# A nanobody interface with a Roadblock/LAMTOR2 domain protein

Target, a Roadblock/LAMTOR2 domain-containing protein from Nitrososphaera viennensis: MHVGELSLEWLVKSHNDILIAALLEAEKPLDWYVREGMPVPNEETWRQMIIKVQLIMSMVKDASGYLGDFKHLSVQHELAVVRLFPVGRKKVLCIVSKPEPESKIIGLIREFITRINDL

Starting nanobody (VHH): QVQLQESGGGLVQAGGSLRLSCAASGSDISSALTTWYRQAPGKQREWVATMLERGIPHYASSVEGRFTLSRDNAKNTVYLQMNSLKPEDTAVYYCNLVEKRYYYWGQGTQVTVSS

A model of the two together, with the target as the first chain:
Amino acid sequence: MHVGELSLEWLVKSHNDILIAALLEAEKPLDWYVREGMPVPNEETWRQMIIKVQLIMSMVKDASGYLGDFKHLSVQHELAVVRLFPVGRKKVLCIVSKPEPESKIIGLIREFITRINDL
Amino acid sequence: QVQLQESGGGLVQAGGSLRLSCAASGSDISSALTTWYRQAPGKQREWVATMLERGIPHYASSVEGRFTLSRDNAKNTVYLQMNSLKPEDTAVYYCNLVEKRYYYWGQGTQVTVSS
């Protein structure tokens, strides 16, 4: 029997439709995992993407008092879906998946967030 | 010590049914994330179905409508009822349990569906 600790690698491998997971804080990735064979952006591209993610997250959170708590943002692209989940107050989990993933991966991702964020 | 025991695999003709069991000890499945995966020879391990916390099941599209998850908290066991089996379902089926920050794997049970 094999045992291990939850990680972004575990999350990506837990479902075939999940391609990339990155945990972001401020301007820096804290950790990431990219499924084998997927392209990895260069360092400057990563930095620009993180800055834009933080701006988008700030904009969508502005409506929280009116609409209730922000849960996640999904952005559909031709080749992938990018989802952004708040993790605690300062972190964002960025999930890239296949363009037509099974909608059920959101539940799996939320279970992961709960378990890594439990005190 | 957490241990997982899969059982219920075997040989069945296409169209038949099997029920797999994942019995856990040293853990409480009512607060755990429980997932079935399968791996056919020469292929990558594939997600099949997940029992989310509070008993909400989710299924891969390839098995939805044919496979059913259930949980017996008193026996600390998760079941996968597999109906209308196809030769493409032939694989070793693995139970995975996530409790708190840790994951655990069973040793697997073979399912073989003949045409």

Numbering is sequential along each chain and follows no antibody scheme. The binder's CDR3 and adjoining Trp105 pair backbone to backbone with the target's N-terminal segment, His2 to Leu6. CDR1 and CDR2 meet the target helix bearing Glu111 and Arg115, while the framework covers target Ser14 to Asn16.

All structures and binding changes described here are computational predictions, not observations. Each trial modifies the reference, the best design so far, beginning with the starting nanobody.

## The CDR loops between strand and helix

In trial 1, the model suggests that L33F+Y102R leaves affinity far lower than before. In the reference, binder Leu33 rests against target Glu111, and binder Tyr102 against target Glu5. The variant cannot be placed reliably, so its contacts are unknown.

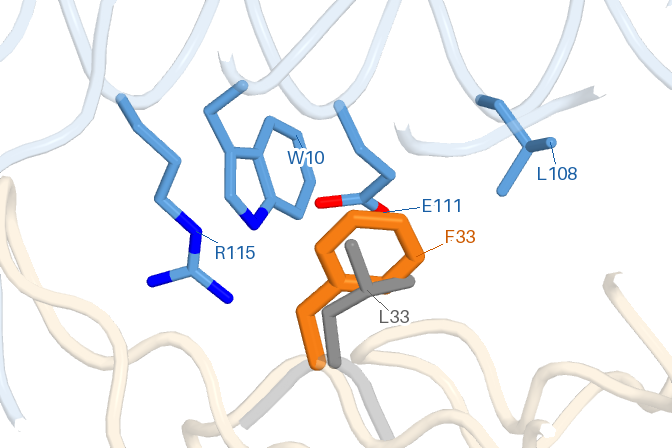
L33F is shown with the old side chain gray, the new one orange, and target Trp10, Leu108, Glu111 and Arg115 blue. The close-ups each come from a single predicted structure, whose polar contacts are dashed; the text follows the consensus of the predictions, so the two can differ.

The L52V+R101L variant of trial 2 shows greatly reduced predicted binding. It shortens binder Leu52, which lies on target Gly107, and replaces binder Arg101, whose side chain hydrogen-bonds to the backbone of target Ile116. Leucine cannot make that bond, but without a dependable pose either substitution could be responsible.

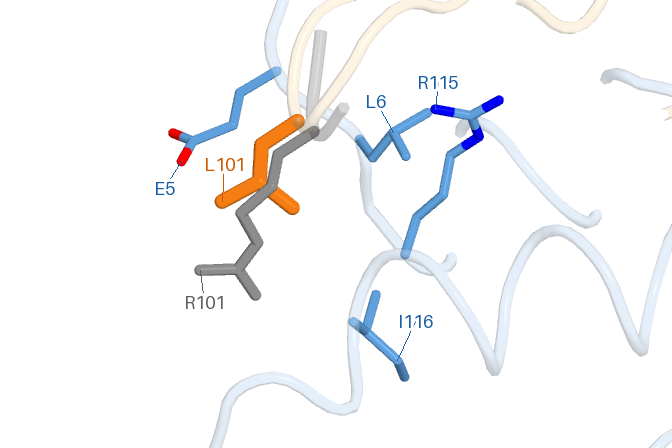
R101L is shown with target Glu5, Leu6, Arg115 and Ile116.

For I29V+V98A+K100G in trial 3, predicted binding deteriorates sharply. Of the replaced residues, only Val98 makes substantial contact, with target Leu6 and Trp10. Smaller side chains and a flexible glycine may loosen the loops, though no trustworthy complex emerges to confirm this.

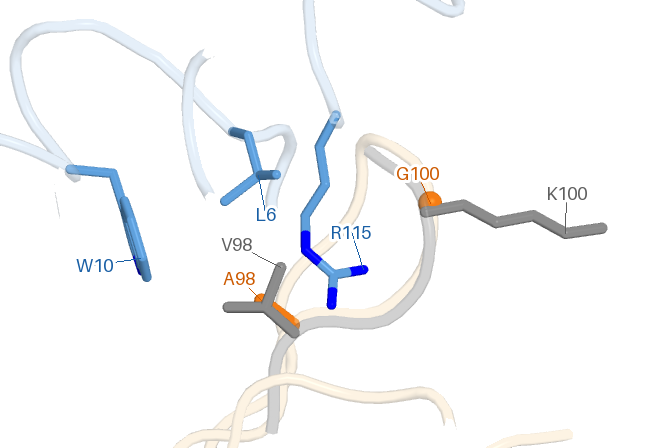
V98A and K100G are shown with target Leu6, Trp10 and Arg115.

In trial 4, the model suggests that S31T+L33I leaves affinity much lower. The backbone of binder Ser31 originally hydrogen-bonds to target Arg115, and binder Leu33 meets target Glu111. Two nearby beta-branched residues might strain CDR1, but the variant's placement is uncertain.

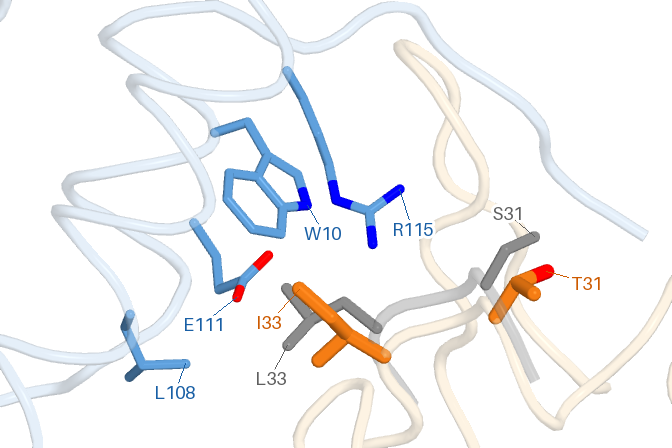
S31T and L33I are shown with target Trp10, Leu108, Glu111 and Arg115.

The H58F+V98A variant of trial 5 shows much weaker computed binding. Binder His58 only grazes target Lys104, while alanine trims the side chain facing target Leu6 and Trp10. No clear pose explains the loss, and the starting design remains the reference.

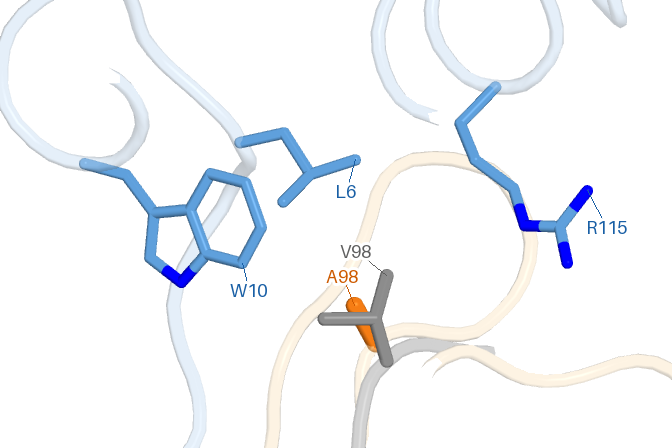
V98A is shown with target Leu6, Trp10 and Arg115.

## Around target Glu111 and Trp10

For E53S+R54S in trial 6, predicted binding improves. Binder Ser53 keeps the backbone hydrogen bond to target Glu111 and adds another through its hydroxyl, plausibly replacing repulsion between glutamates with attraction. Binder Ser54 only brushes the same glutamate. Elsewhere, binder Leu33 gains contact with target Leu108, and the backbone of binder Lys100 bonds to target Arg115. Both substitutions are carried forward.

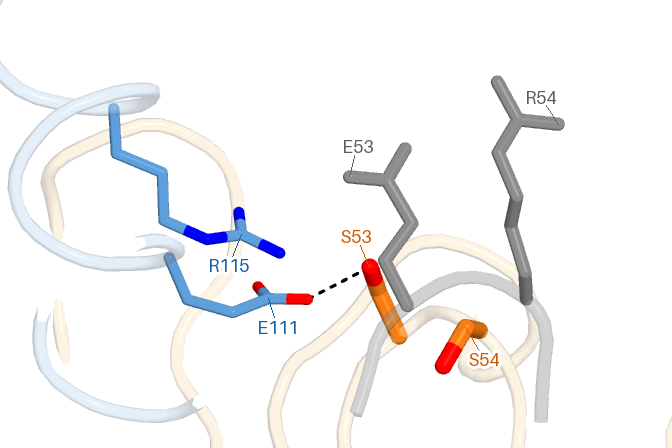
E53S and R54S are shown with target Glu111 and Arg115.

In trial 7, the model suggests that A32S+Y103E leaves affinity about where it was. Binder residue 32 stays marginal. Binder Glu103 loses the tyrosine's packing against target Glu5 and Leu6 but retains the backbone pairing with Gly4 and contact with Trp10. The ring therefore appears dispensable, although contacts also shift elsewhere. The reference is unchanged.

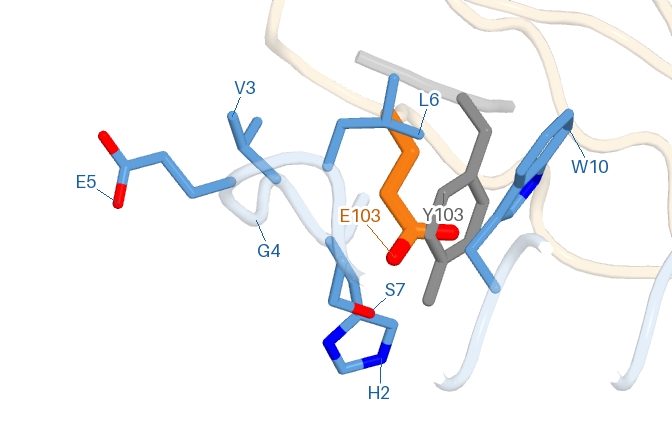
Y103E is shown with target His2 through Ser7 and Trp10.

The A32S+L33I+V98A variant of trial 8 shows improved predicted binding and becomes the reference. Binder Ile33 keeps target Trp10, Leu108 and Glu111 and adds Arg115, while binder Ala98 releases that arginine but retains target Leu6 and Trp10. Binder Ser32 remains peripheral, and framework hydrogen bonds rearrange around target Ser14. L33I and V98A each appeared in earlier losses, so they may complement each other, though no trial isolates the pair.

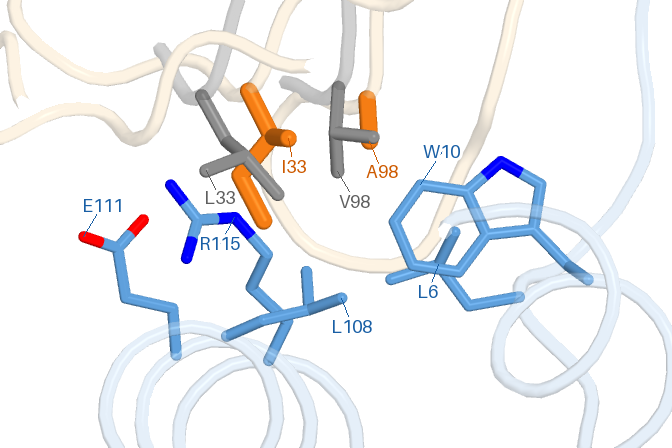
L33I and V98A are shown with target Leu6, Trp10, Leu108, Glu111 and Arg115.

For S53N+A98L in trial 9, modelled binding deteriorates severely. In the reference, binder Ser53 hydrogen-bonds to target Glu111, and binder Ala98 fits against target Leu6 and Trp10. Both replacements are larger and may crowd these sites, but no reliable pose is available.

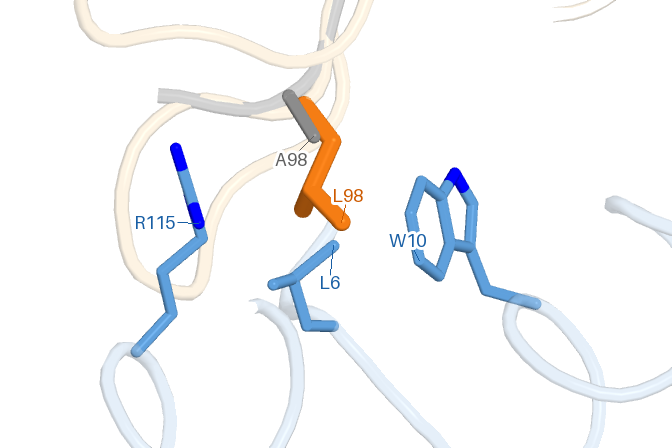
A98L is laid onto the earlier design's pose beside target Leu6, Trp10 and Arg115.

In trial 10, the model suggests that I33L+P57E+Y102F leaves affinity lower than before. Binder Leu33 loses isoleucine's contact with target Arg115, binder Glu57 makes only glancing contact with target Lys104, and binder Phe102 still lies against target Glu5. The lost packing is a plausible cause, though the other substitutions may contribute.

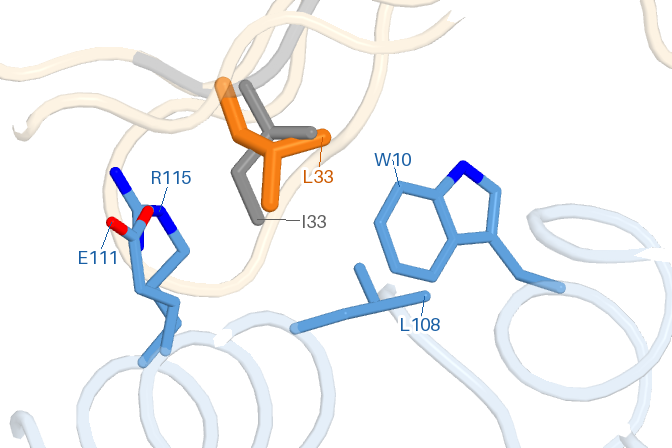
I33L is shown with target Trp10, Leu108, Glu111 and Arg115.

The S53N+Y104S variant of trial 11 shows sharply reduced predicted binding. It replaces the hydroxyl bonded to target Glu111 with an amide and removes the ring covering target Val3. Its binding mode is unresolved, and either change could matter.

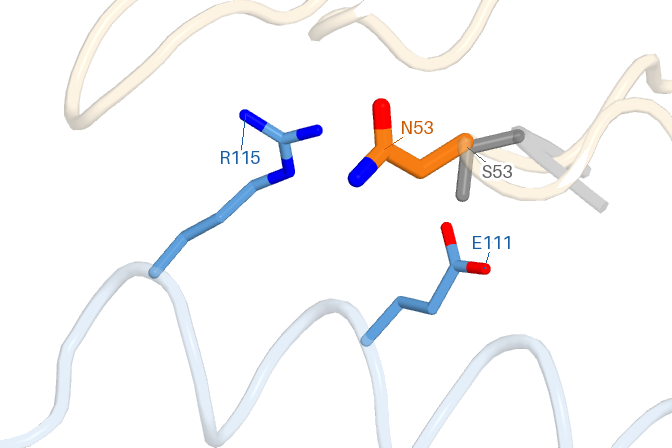
S53N is shown with target Glu111 and Arg115.

## CDR2 along the target helix

For P57T+H58S in trial 12, predicted binding improves. Binder Thr57 forms a backbone hydrogen bond to target Lys104, where proline had no lasting contact. Binder Ser58 still touches that lysine but gives up histidine's bond to its backbone and the contact with target His15. Binder Ile56 now meets the lysine too, and the backbone of binder Ser54 bonds to target Glu111, suggesting that CDR2 settles more snugly. This variant becomes the reference.

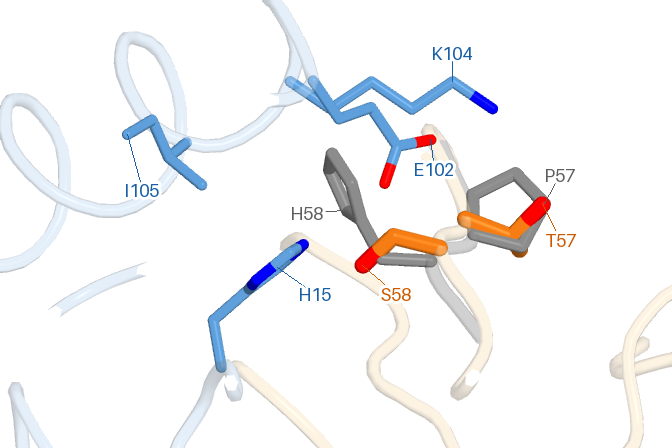
P57T and H58S are shown with target His15, Glu102, Lys104 and Ile105.

In trial 13, the model suggests that L52Y+K100E leaves affinity far lower. Binder Leu52 sits against target Gly107 and Leu108, where tyrosine may be too bulky. Binder Lys100 only skims target Leu6 and Arg115, but with no credible pose, its charge reversal cannot be discounted.

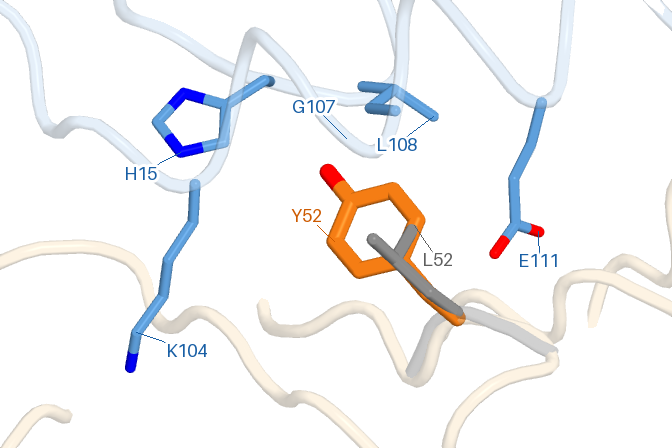
L52Y is laid onto the earlier design's pose beside target His15, Lys104, Gly107, Leu108 and Glu111.

## The target's N-terminal strand and Arg115

The S58A+Y102R+Y104G variant of trial 14 shows greatly reduced computed binding. The replaced binder residues contact target Lys104, Glu5 and Val3, respectively. Losing both rings and introducing glycine may destabilize the paired strand, although the new contacts cannot be determined.

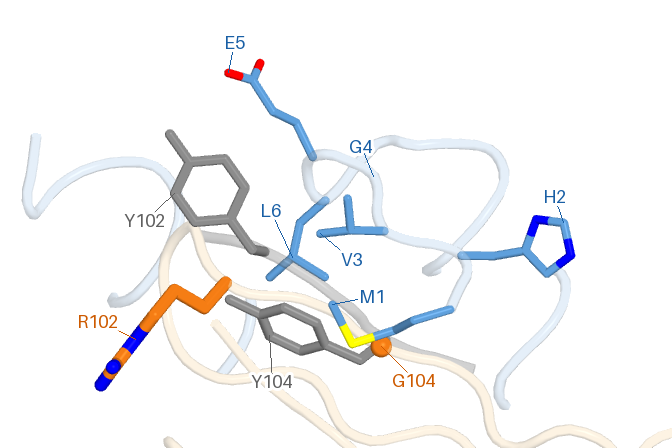
Y102R and Y104G are laid onto the earlier design's pose beside target Met1 through Leu6.

For I33P+Y103R in trial 15, predicted binding deteriorates steeply. Both original residues touch target Trp10, and binder Ile33 also spans target Leu108, Glu111 and Arg115. Proline could distort CDR1, and arginine may suit the hydrophobic surface poorly, but no settled pose distinguishes these explanations.

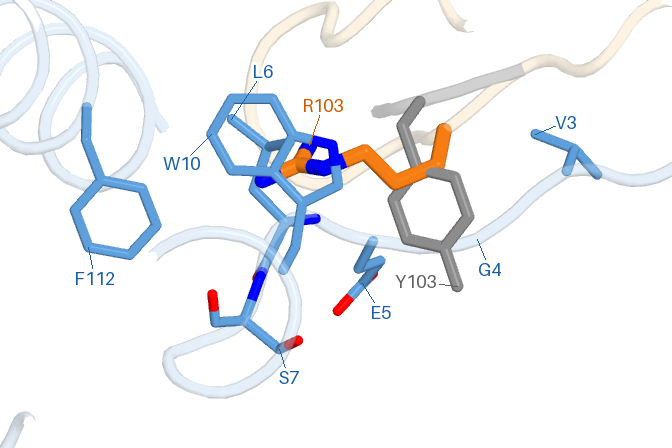
Y103R is laid onto the earlier design's pose beside target Val3 through Ser7, Trp10 and Phe112.

In trial 16, the model suggests that S31K+S53E+Y103E leaves affinity higher than before, and all three are kept. Binder Lys31 preserves the backbone bond to target Arg115. Binder Glu103 retains target Gly4, Leu6 and Trp10 but loses Glu5. The restored binder Glu53 again sits near the like-charged target Glu111, yet now forms a salt bridge with Arg115 that the starting design lacks. This may offset the repulsion and some lost packing by binder Ile33 and Ser58, though no substitution can be credited alone.

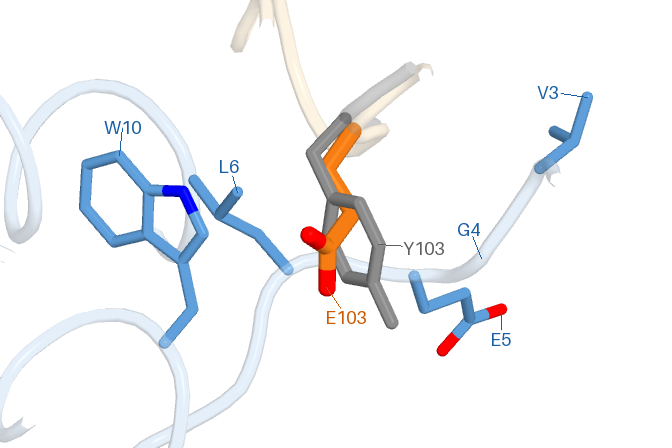
Y103E is shown with target Val3 through Leu6 and Trp10.

## The interface as a whole

The trial 16 design is the best overall, with far stronger predicted binding than the start. It carries S31K+A32S+L33I+R54S+P57T+H58S+V98A+Y103E.

Final nanobody: QVQLQESGGGLVQAGGSLRLSCAASGSDISKSITTWYRQAPGKQREWVATMLESGITSYASSVEGRFTLSRDNAKNTVYLQMNSLKPEDTAVYYCNLAEKRYEYWGQGTQVTVSS

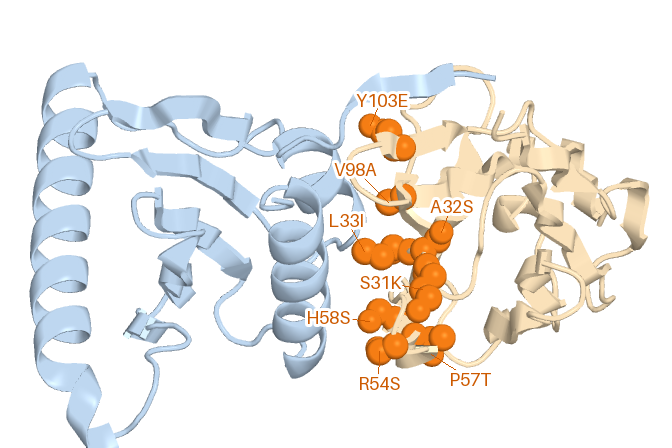
The final complex shows the target pale blue, the binder pale orange, and side chains that differ from the start as orange spheres.

The predictions favor backbone pairing of binder residues 101, 103 and 105 with the target's N-terminal segment, with tyrosines retained at binder positions 102 and 104. Position 103 accepts tyrosine or glutamate. Against target Trp10, they favor binder Ile33 together with a small Ala98, while framework Tyr37 and Trp47 engage target Ser14.

Along the target helix, the preferred binder keeps a medium-sized hydrophobic Leu52 and has small polar residues at 54, 57 and 58. Position 53 can offer serine to target Glu111, or glutamate when it also reaches target Arg115.

Changes to avoid in the binder are phenylalanine or proline at 33, valine or tyrosine at 52, asparagine at 53, leucine at 98, arginine at 103, replacement of Lys100 or Arg101, and loss of the rings at 102 or 104. Each accompanies a large predicted loss, though always alongside other substitutions.